# Fitting a nanobody to an HxlR-type helix-turn-helix protein

The surface this nanobody covers is mostly helical, with neighbouring loops, and mixes charged side chains with small hydrophobic patches. It belongs to an HTH hxlR-type domain-containing protein from Actinomycetes. Nothing here is measured: all structures and effects on binding are computed predictions.

Target sequence: MALTRQDAAAASCEDETCPIARAVRVLDGKWTMLIIRDLLGGVRRFSELRASLVGISPKTLTDRLRELEGGGLVTRTVYAEIPPRVEYRLTETGRRLGPVVDALAVWGAGLADGPREAAGTVGTRTSAHTSAAGPQV

Starting nanobody: QVQLVESGGGLVQPGGSLRLSCVASGFTVSKAAINWFRQAPGKEREFVAGVQGPNPYTYYADSVKGRFTVSRDDAKNTVYLQMNSLKPEDTGVYYCKRGKSKDNPALWGQGTQVTVSS

The two are predicted to dock like this:
């Protein structure tokens, strides 16, 4: 039996049919999940996001916010003041990322500290694992 | 000197409450991630709850959601863990930890014992 190109595509996971691929496309980028994390805590101004996301350039933050707005996750509101006040907030769809951000934070908090964790971290109690085994989490 | 010091552990009956404190010295808690971990005898250390960032974001393990609350008092440079509706399964040594960053290694406190028993 010869498979058509359409049949082969239907048998594979593509962006339109794969929910994880769809999510990754929207959340792609170093800063995207961290911006969402900050907006889960409430309405933010551009300067507040920059202060929280140490090391992000203004261009990168602008680009990511535009992408999130275009993806229906963030709303940008401009208030007619002098100077204009601009606020960012999550949409209802964006707020549903809360559990995803929570899971990432929990998983990330449990990651090993890596080989550069010195055995002589002084002035603090080593973990119970240091007394029985190497450090965890 | 850079350190974290936990306190507030103790013996409590099931259904009871405790509040743990984690006092930081030598750095600012609002500029770090502060996580609570616990370890029961014979088990691996597990994540419990945490708070991070100057716009604070809190996050919880599923096993403690709705019962435990993390809070932070920036003026006292202290993180708290309010533990309600305690169960025997919550028994263990509770540690606070500053998460590793580019410029700072991970930092652990000494731990405080929590025992939930009738």

Numbering is sequential along each chain and follows no antibody scheme. Each round edits the current lead, the best nanobody so far.

## The CDR loops on the target surface

Problem 1: Is N35L+Q52W+K97D predicted to make the nanobody a weaker binder?

Solution: Yes, far weaker, so the starting design stays. The variant cannot be placed reliably on the target. Originally, binder Q52 hydrogen-bonds to target R37, and binder K97 forms a salt bridge with target D113. An aspartate at 97 would face a like charge, a plausible cause, though the three edits cannot be separated.

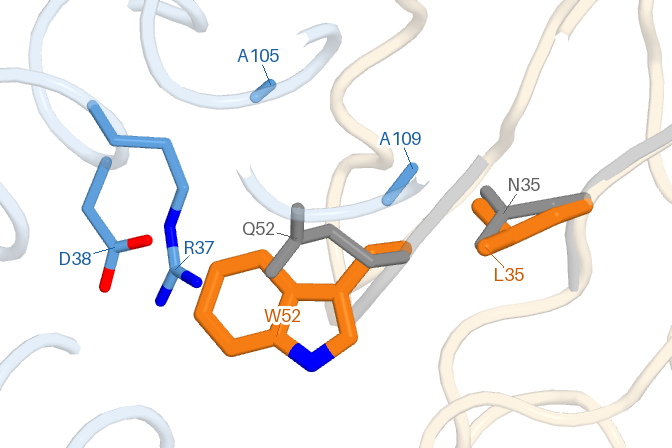
Q52W and N35L overlaid on the earlier pose near target R37 and A109, with old side chains gray, new ones orange and target residues blue. Dashes in these pictures mark polar contacts in a single prediction; some don't hold up in repeat predictions, and the text doesn't count them.

Problem 2: What would you expect from N55G+K100R+A106P?

Solution: Expect roughly unchanged binding, and the edits are not kept. Binder G55 only grazes target R44, R100 preserves a hydrogen bond to the backbone of target D113, and P106 loses a backbone hydrogen bond to target E117. The nanobody resettles and gains contacts elsewhere, which may offset the losses.

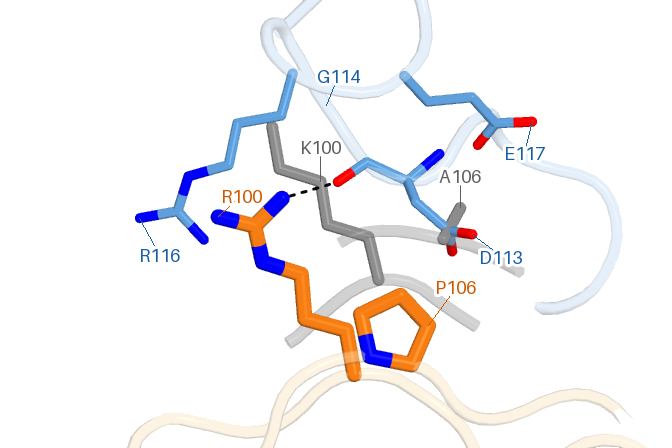
K100R and A106P beside target D113, R116 and E117.

Problem 3: Good or bad for predicted binding: Q52M?

Solution: Good, and this becomes the current lead. Methionine gives up glutamine's hydrogen bond to target R37 but still lies against that residue, in an adjusted pose. A flexible, nonpolar side chain may suit arginine's hydrocarbon stem better than an amide, which is costly to strip of water.

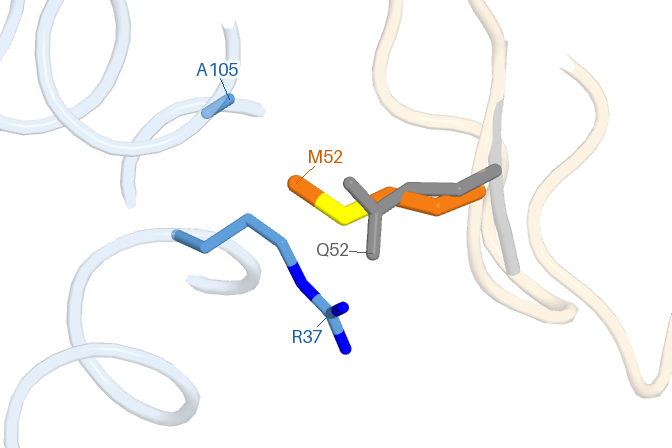
Q52M with target R37 and A105.

Problem 4: Does Y59L+K97G weaken predicted binding?

Solution: Yes, greatly, and it is dropped. No dependable complex emerges. In the current lead, binder Y59 covers target A105 while K97 pairs with target D113, so the edits probably undermine two separate supports at once.

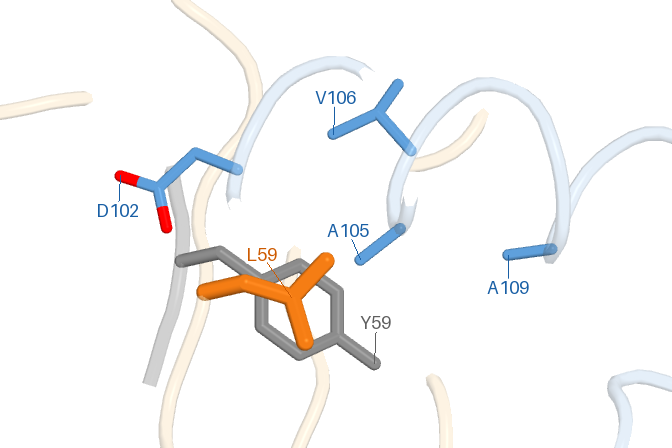
Y59L near target A105 and V106.

## CDR2 and the helices facing it

Problem 5: What would you expect if A33T+N55F were applied?

Solution: Expect stronger binding, and both edits enter the current lead. Binder N55 rested against target R44 alone, whereas F55 reaches target D38, R44, E48 and S52. A broad ring can lie across the carbon portions of polar side chains. This probably explains the gain, although binder T33, with no lasting target contact, could help indirectly.

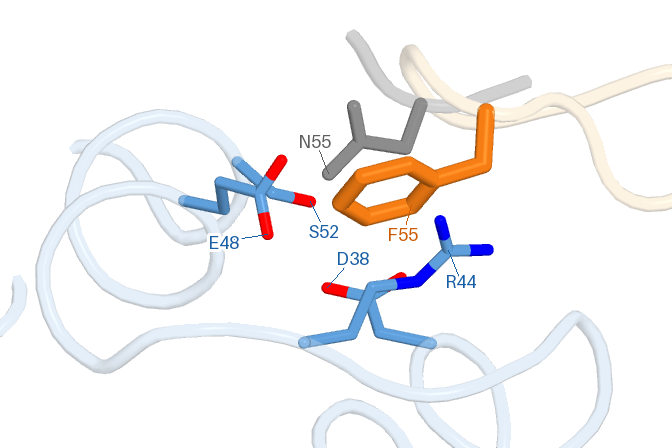
N55F among target D38, R44, E48 and S52.

Problem 6: Good or bad for modelled binding: Y57N+Y59F?

Solution: Bad, so neither edit is kept. Binder Y57 touches target R37, L40 and V101 and hydrogen-bonds to D102. Of these, the shorter asparagine retains only R37, adding a hydrogen bond to target D38. Binder F59 spreads onto target R37 and V101, but the new contacts apparently fail to replace the lost ring.

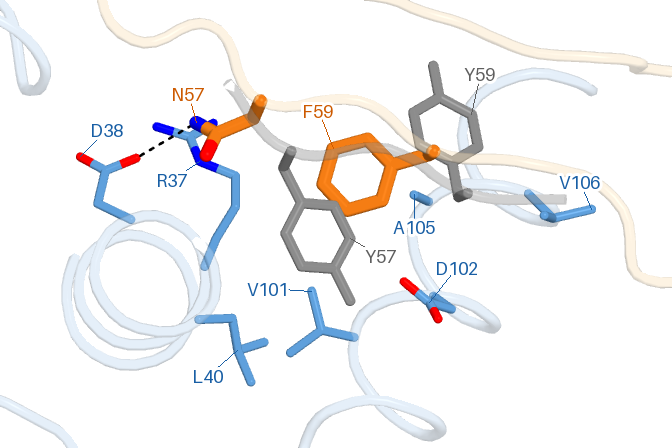
Y57N and Y59F with target R37, D38, L40, V101 and D102.

Problem 7: Is Y57P+T58V expected to give a weaker binder?

Solution: Yes, a much weaker one, and the current lead stands. The model finds no convincing placement. Proline removes the ring at binder position 57 and restricts the backbone, which likely matters more than replacing T58, a residue that only skims target D102.

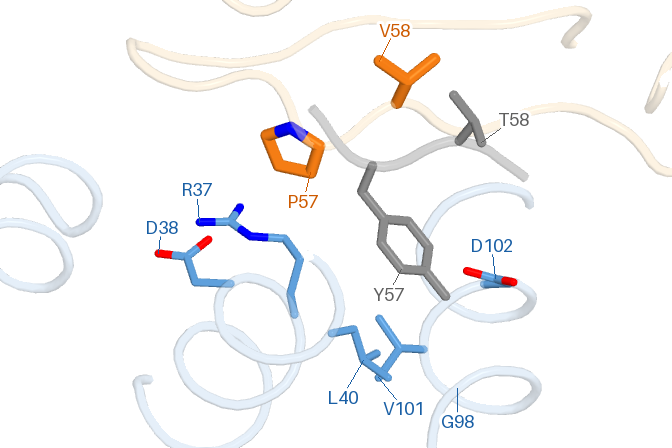
Y57P and T58V near target R37, L40, V101 and D102.

## CDR3 and CDR2 across the site

Problem 8: What would you expect from P54M+G99A+A106F?

Solution: Expect stronger binding, and all three edits join the current lead. Binder M54 adds target A51 to the existing S52 contact. F106 extends beyond target D113 to E117 and V122, while A99 merely brushes D113. In the altered pose, target E117 gains a salt bridge with binder K97 and a hydrogen bond with binder W108. Larger nonpolar side chains seem to fill spare room, though no single edit can take the credit.

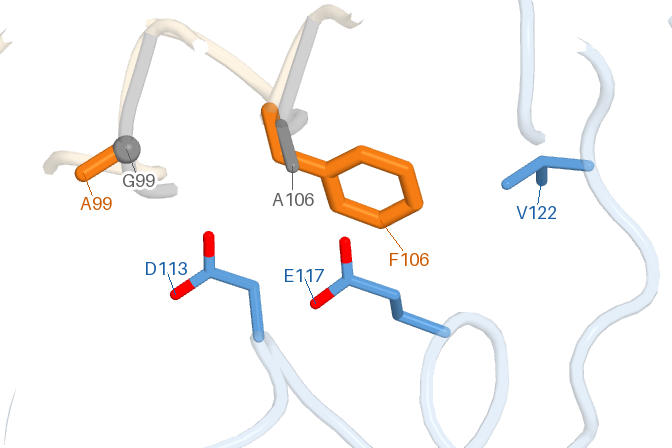
A106F and G99A by target D113, E117 and V122, with the old binder overlaid on the new pose.

Problem 9: Good or bad for predicted binding: F55Y+Y59R+L107Y?

Solution: Very bad, and the set is discarded. With no trustworthy structure, the cause is uncertain. Binder R59 would bring charge to the nonpolar target residues A105 and V106, and the added hydroxyl at binder position 55 might crowd its site.

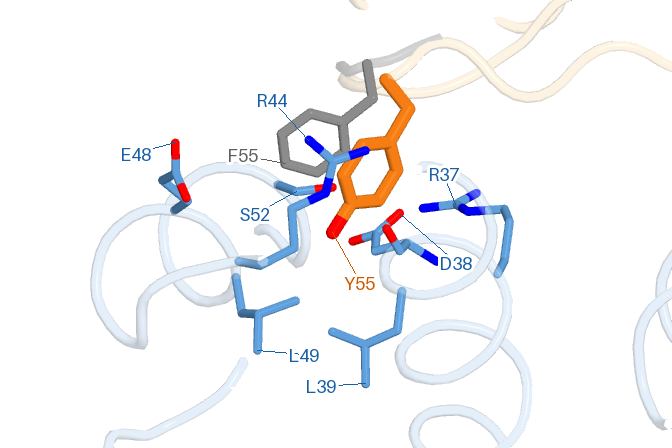
F55Y overlaid on the earlier pose among target D38, R44, E48 and S52.

Problem 10: Does Y59M+K97N+A99N weaken binding in the model?

Solution: Yes, sharply, so nothing carries forward. Neutral N97 loses the binder's salt bridges to target D113 and E117, and M59 keeps target A105 but lets go of V106. Binder K100 also parts from D113, suggesting that K97 helps hold CDR3 in place.

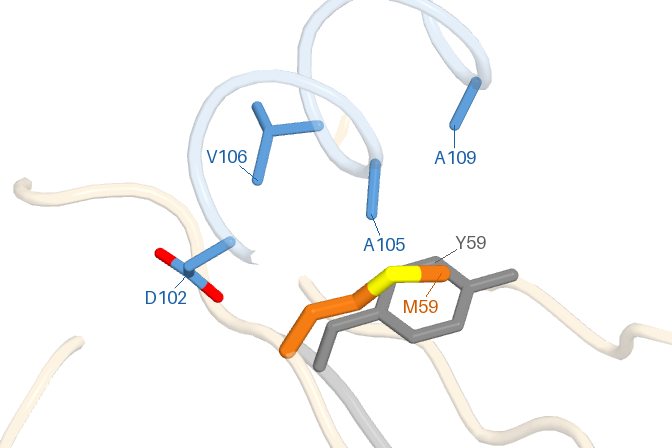
Y59M facing target A105 and V106.

Problem 11: What would you expect if Y57Q+K97Y were applied?

Solution: Expect far weaker binding, leaving the current lead unchanged. Binder Q57 hydrogen-bonds to the backbone of target R37 but abandons L40 and V101. Y97 hardly reaches target D113, and the salt bridges vanish. Bulk seems a poor substitute for positive charge here.

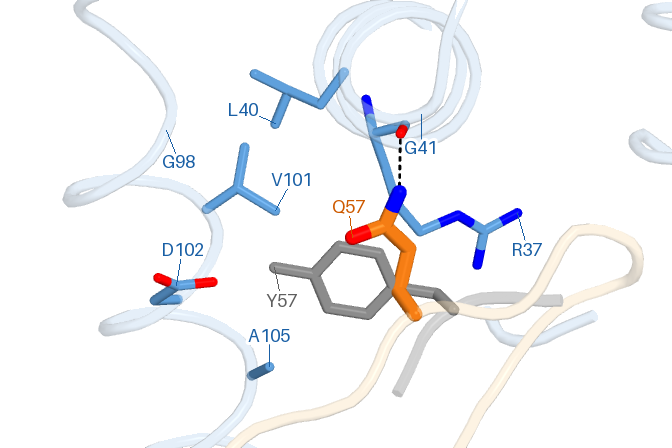
Y57Q with target R37, L40 and V101.

## The CDR2 aromatics and the edge of CDR3

Problem 12: Good or bad for computed binding: G53M+Y57L+Y59F?

Solution: Very bad, and the edits are set aside. Binder F59 still covers target A105 and V106, but L57 only grazes target R37 and M53 finds no stable partner. The missing ring at 57 is a likely cause, though replacing glycine could also strain the loop.

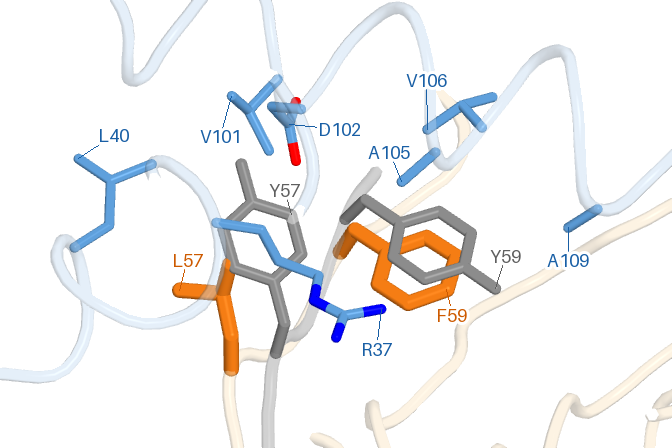
Y57L and Y59F near target R37, V101, A105 and V106.

Problem 13: Is G53Y+F55L+P105T predicted to weaken binding?

Solution: Yes, by a wide margin, so the current lead remains. Binder L55 no longer reaches target E48, while Y53 and T105 offer little contact. The binder's hold on target A51 and V122 slips too, so the disturbance appears to spread across both loops.

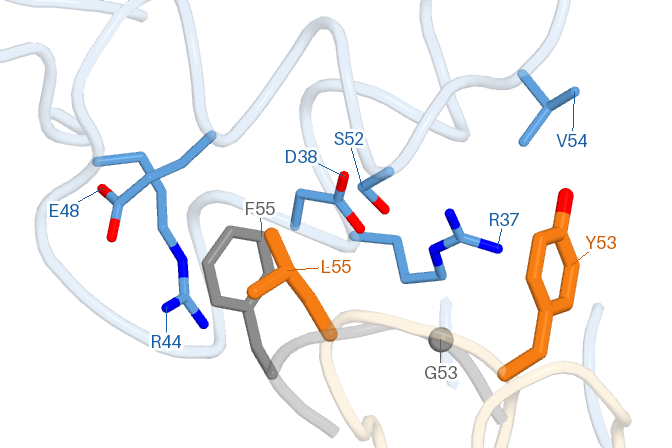
F55L and G53Y with target D38, R44, E48 and S52.

Problem 14: What would you expect from F55Q+K100R?

Solution: Expect much weaker binding, and the pair is rejected. Binder R100 keeps lysine's contacts with target D113, which points to position 55. Q55 hydrogen-bonds to target R44 and the backbone of E48 but leaves D38 and S52. Even on this polar patch, a ring's coverage seems worth more than added hydrogen bonds.

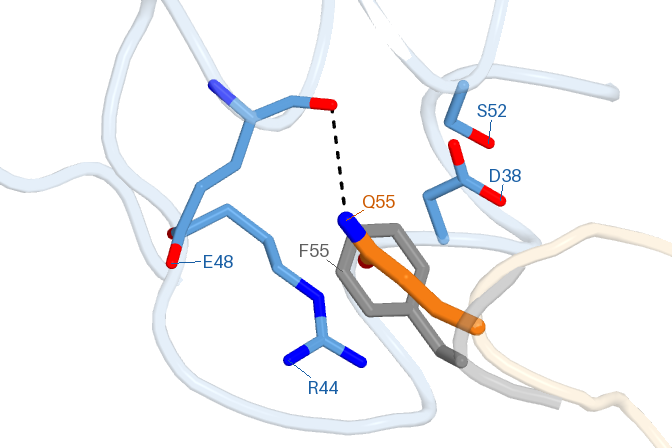
F55Q among target D38, R44, E48 and S52.

Problem 15: Good or bad for predicted binding: Y57P+Y59L+L107Y?

Solution: Very bad, and none is adopted. Binder L59 still meets target A105 and V106, and position 107 has no regular partner before or after. The clearest loss is at binder P57, which comes away from target R37, L40 and V101.

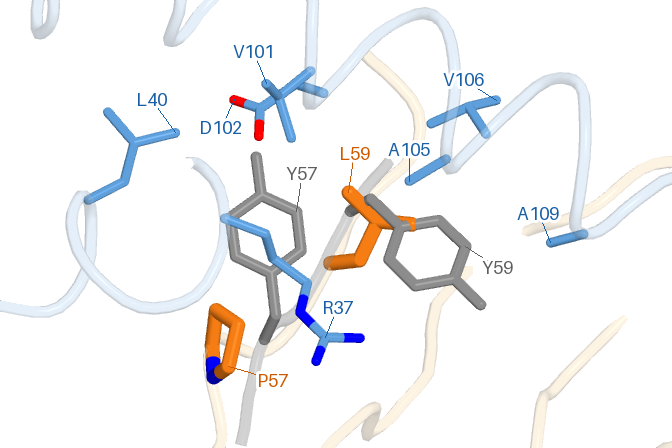
Y59L and Y57P near target R37, L40, V101, A105 and V106.

Problem 16: Does Y57I+L107D weaken modelled binding?

Solution: Yes, severely, and the current lead holds. Binder I57 keeps target R37 but misses L40 and V101, suggesting that hydrophobicity without reach is insufficient. D107 does not engage the target, yet its negative charge may contribute to the lost salt bridge between binder K97 and target E117.

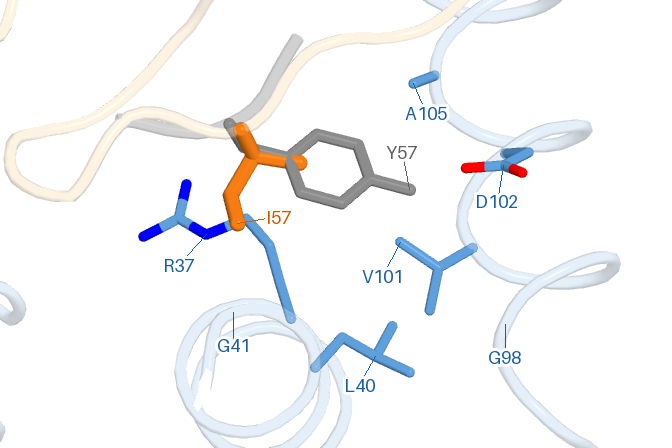
Y57I beside target R37, L40 and V101.

Problem 17: What would you expect if P105I were applied?

Solution: Expect about the same binding, so proline stays. Neither side chain makes a persistent contact with the target. Although the nanobody repositions, this part of its CDR3 appears to tolerate the swap.

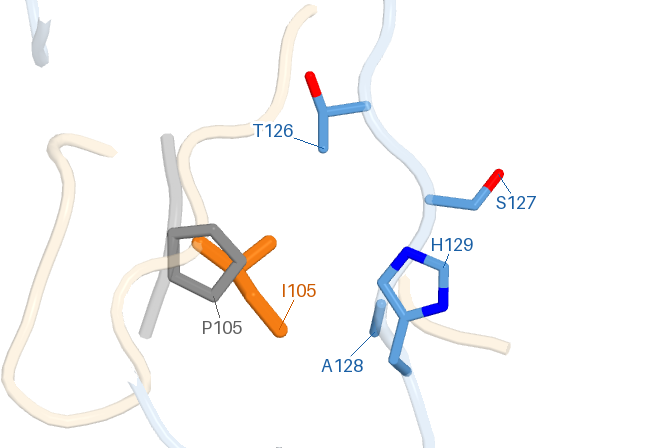
P105I with target T126, S127, A128 and H129.

Problem 18: Good or bad for predicted binding: Y57R+Y59E?

Solution: Very bad, and it is not retained. No credible bound arrangement is found. Both edits put charge where the binder's tyrosines cover nonpolar target residues, and R57 might also be repelled by target R37.

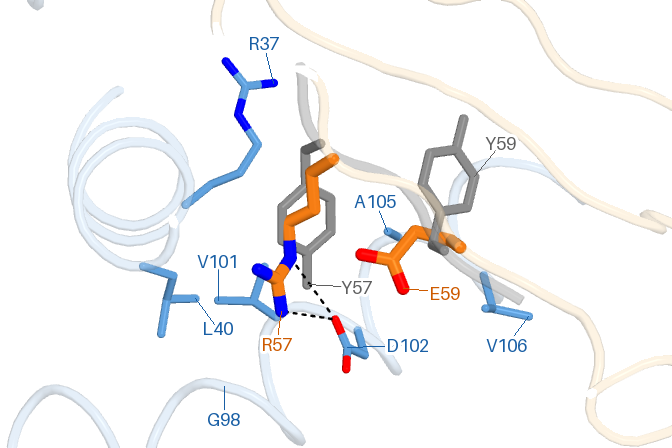
Y57R and Y59E near target R37, L40, V101, A105 and V106.

## The whole interface

The best design comes from round 8 and carries A33T+Q52M+P54M+N55F+G99A+A106F. It is predicted to bind far better than the starting nanobody, and its interface is modelled with confidence.

Final nanobody: QVQLVESGGGLVQPGGSLRLSCVASGFTVSKATINWFRQAPGKEREFVAGVMGMFPYTYYADSVKGRFTVSRDDAKNTVYLQMNSLKPEDTGVYYCKRAKSKDNPFLWGQGTQVTVSS

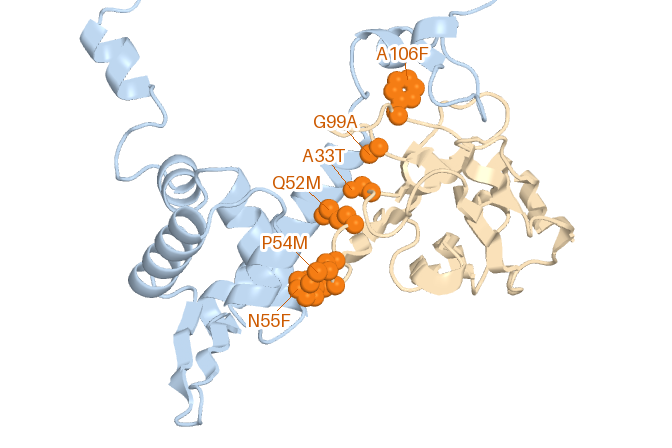
The final complex, with the target pale blue, the binder pale orange and side chains that differ from the start as orange spheres.

The predictions favor a CDR2 rich in aromatic and flexible nonpolar side chains. Binder F55 spans target D38, R44, E48 and S52, and binder Y57 covers target R37, L40 and V101. Binder Y59 and framework F47 share the patch formed by target A105, V106 and A109. Methionines suit binder positions 52 and 54, though Q52M is the only gain isolated to one edit.

Opposite the target's acidic D113 and E117, they favor a positive charge at binder position 97, supported by K100, a large ring at 106 and a hydrogen bond from framework W108.

They disfavor removing the charge at binder position 97, giving up the rings at 55 or 57, and placing charges at 57 or 59. Each warning rests on combined edits, but every variant that replaces Y57, K97 or the acquired F55 is predicted to bind more weakly, even when it forms new hydrogen bonds.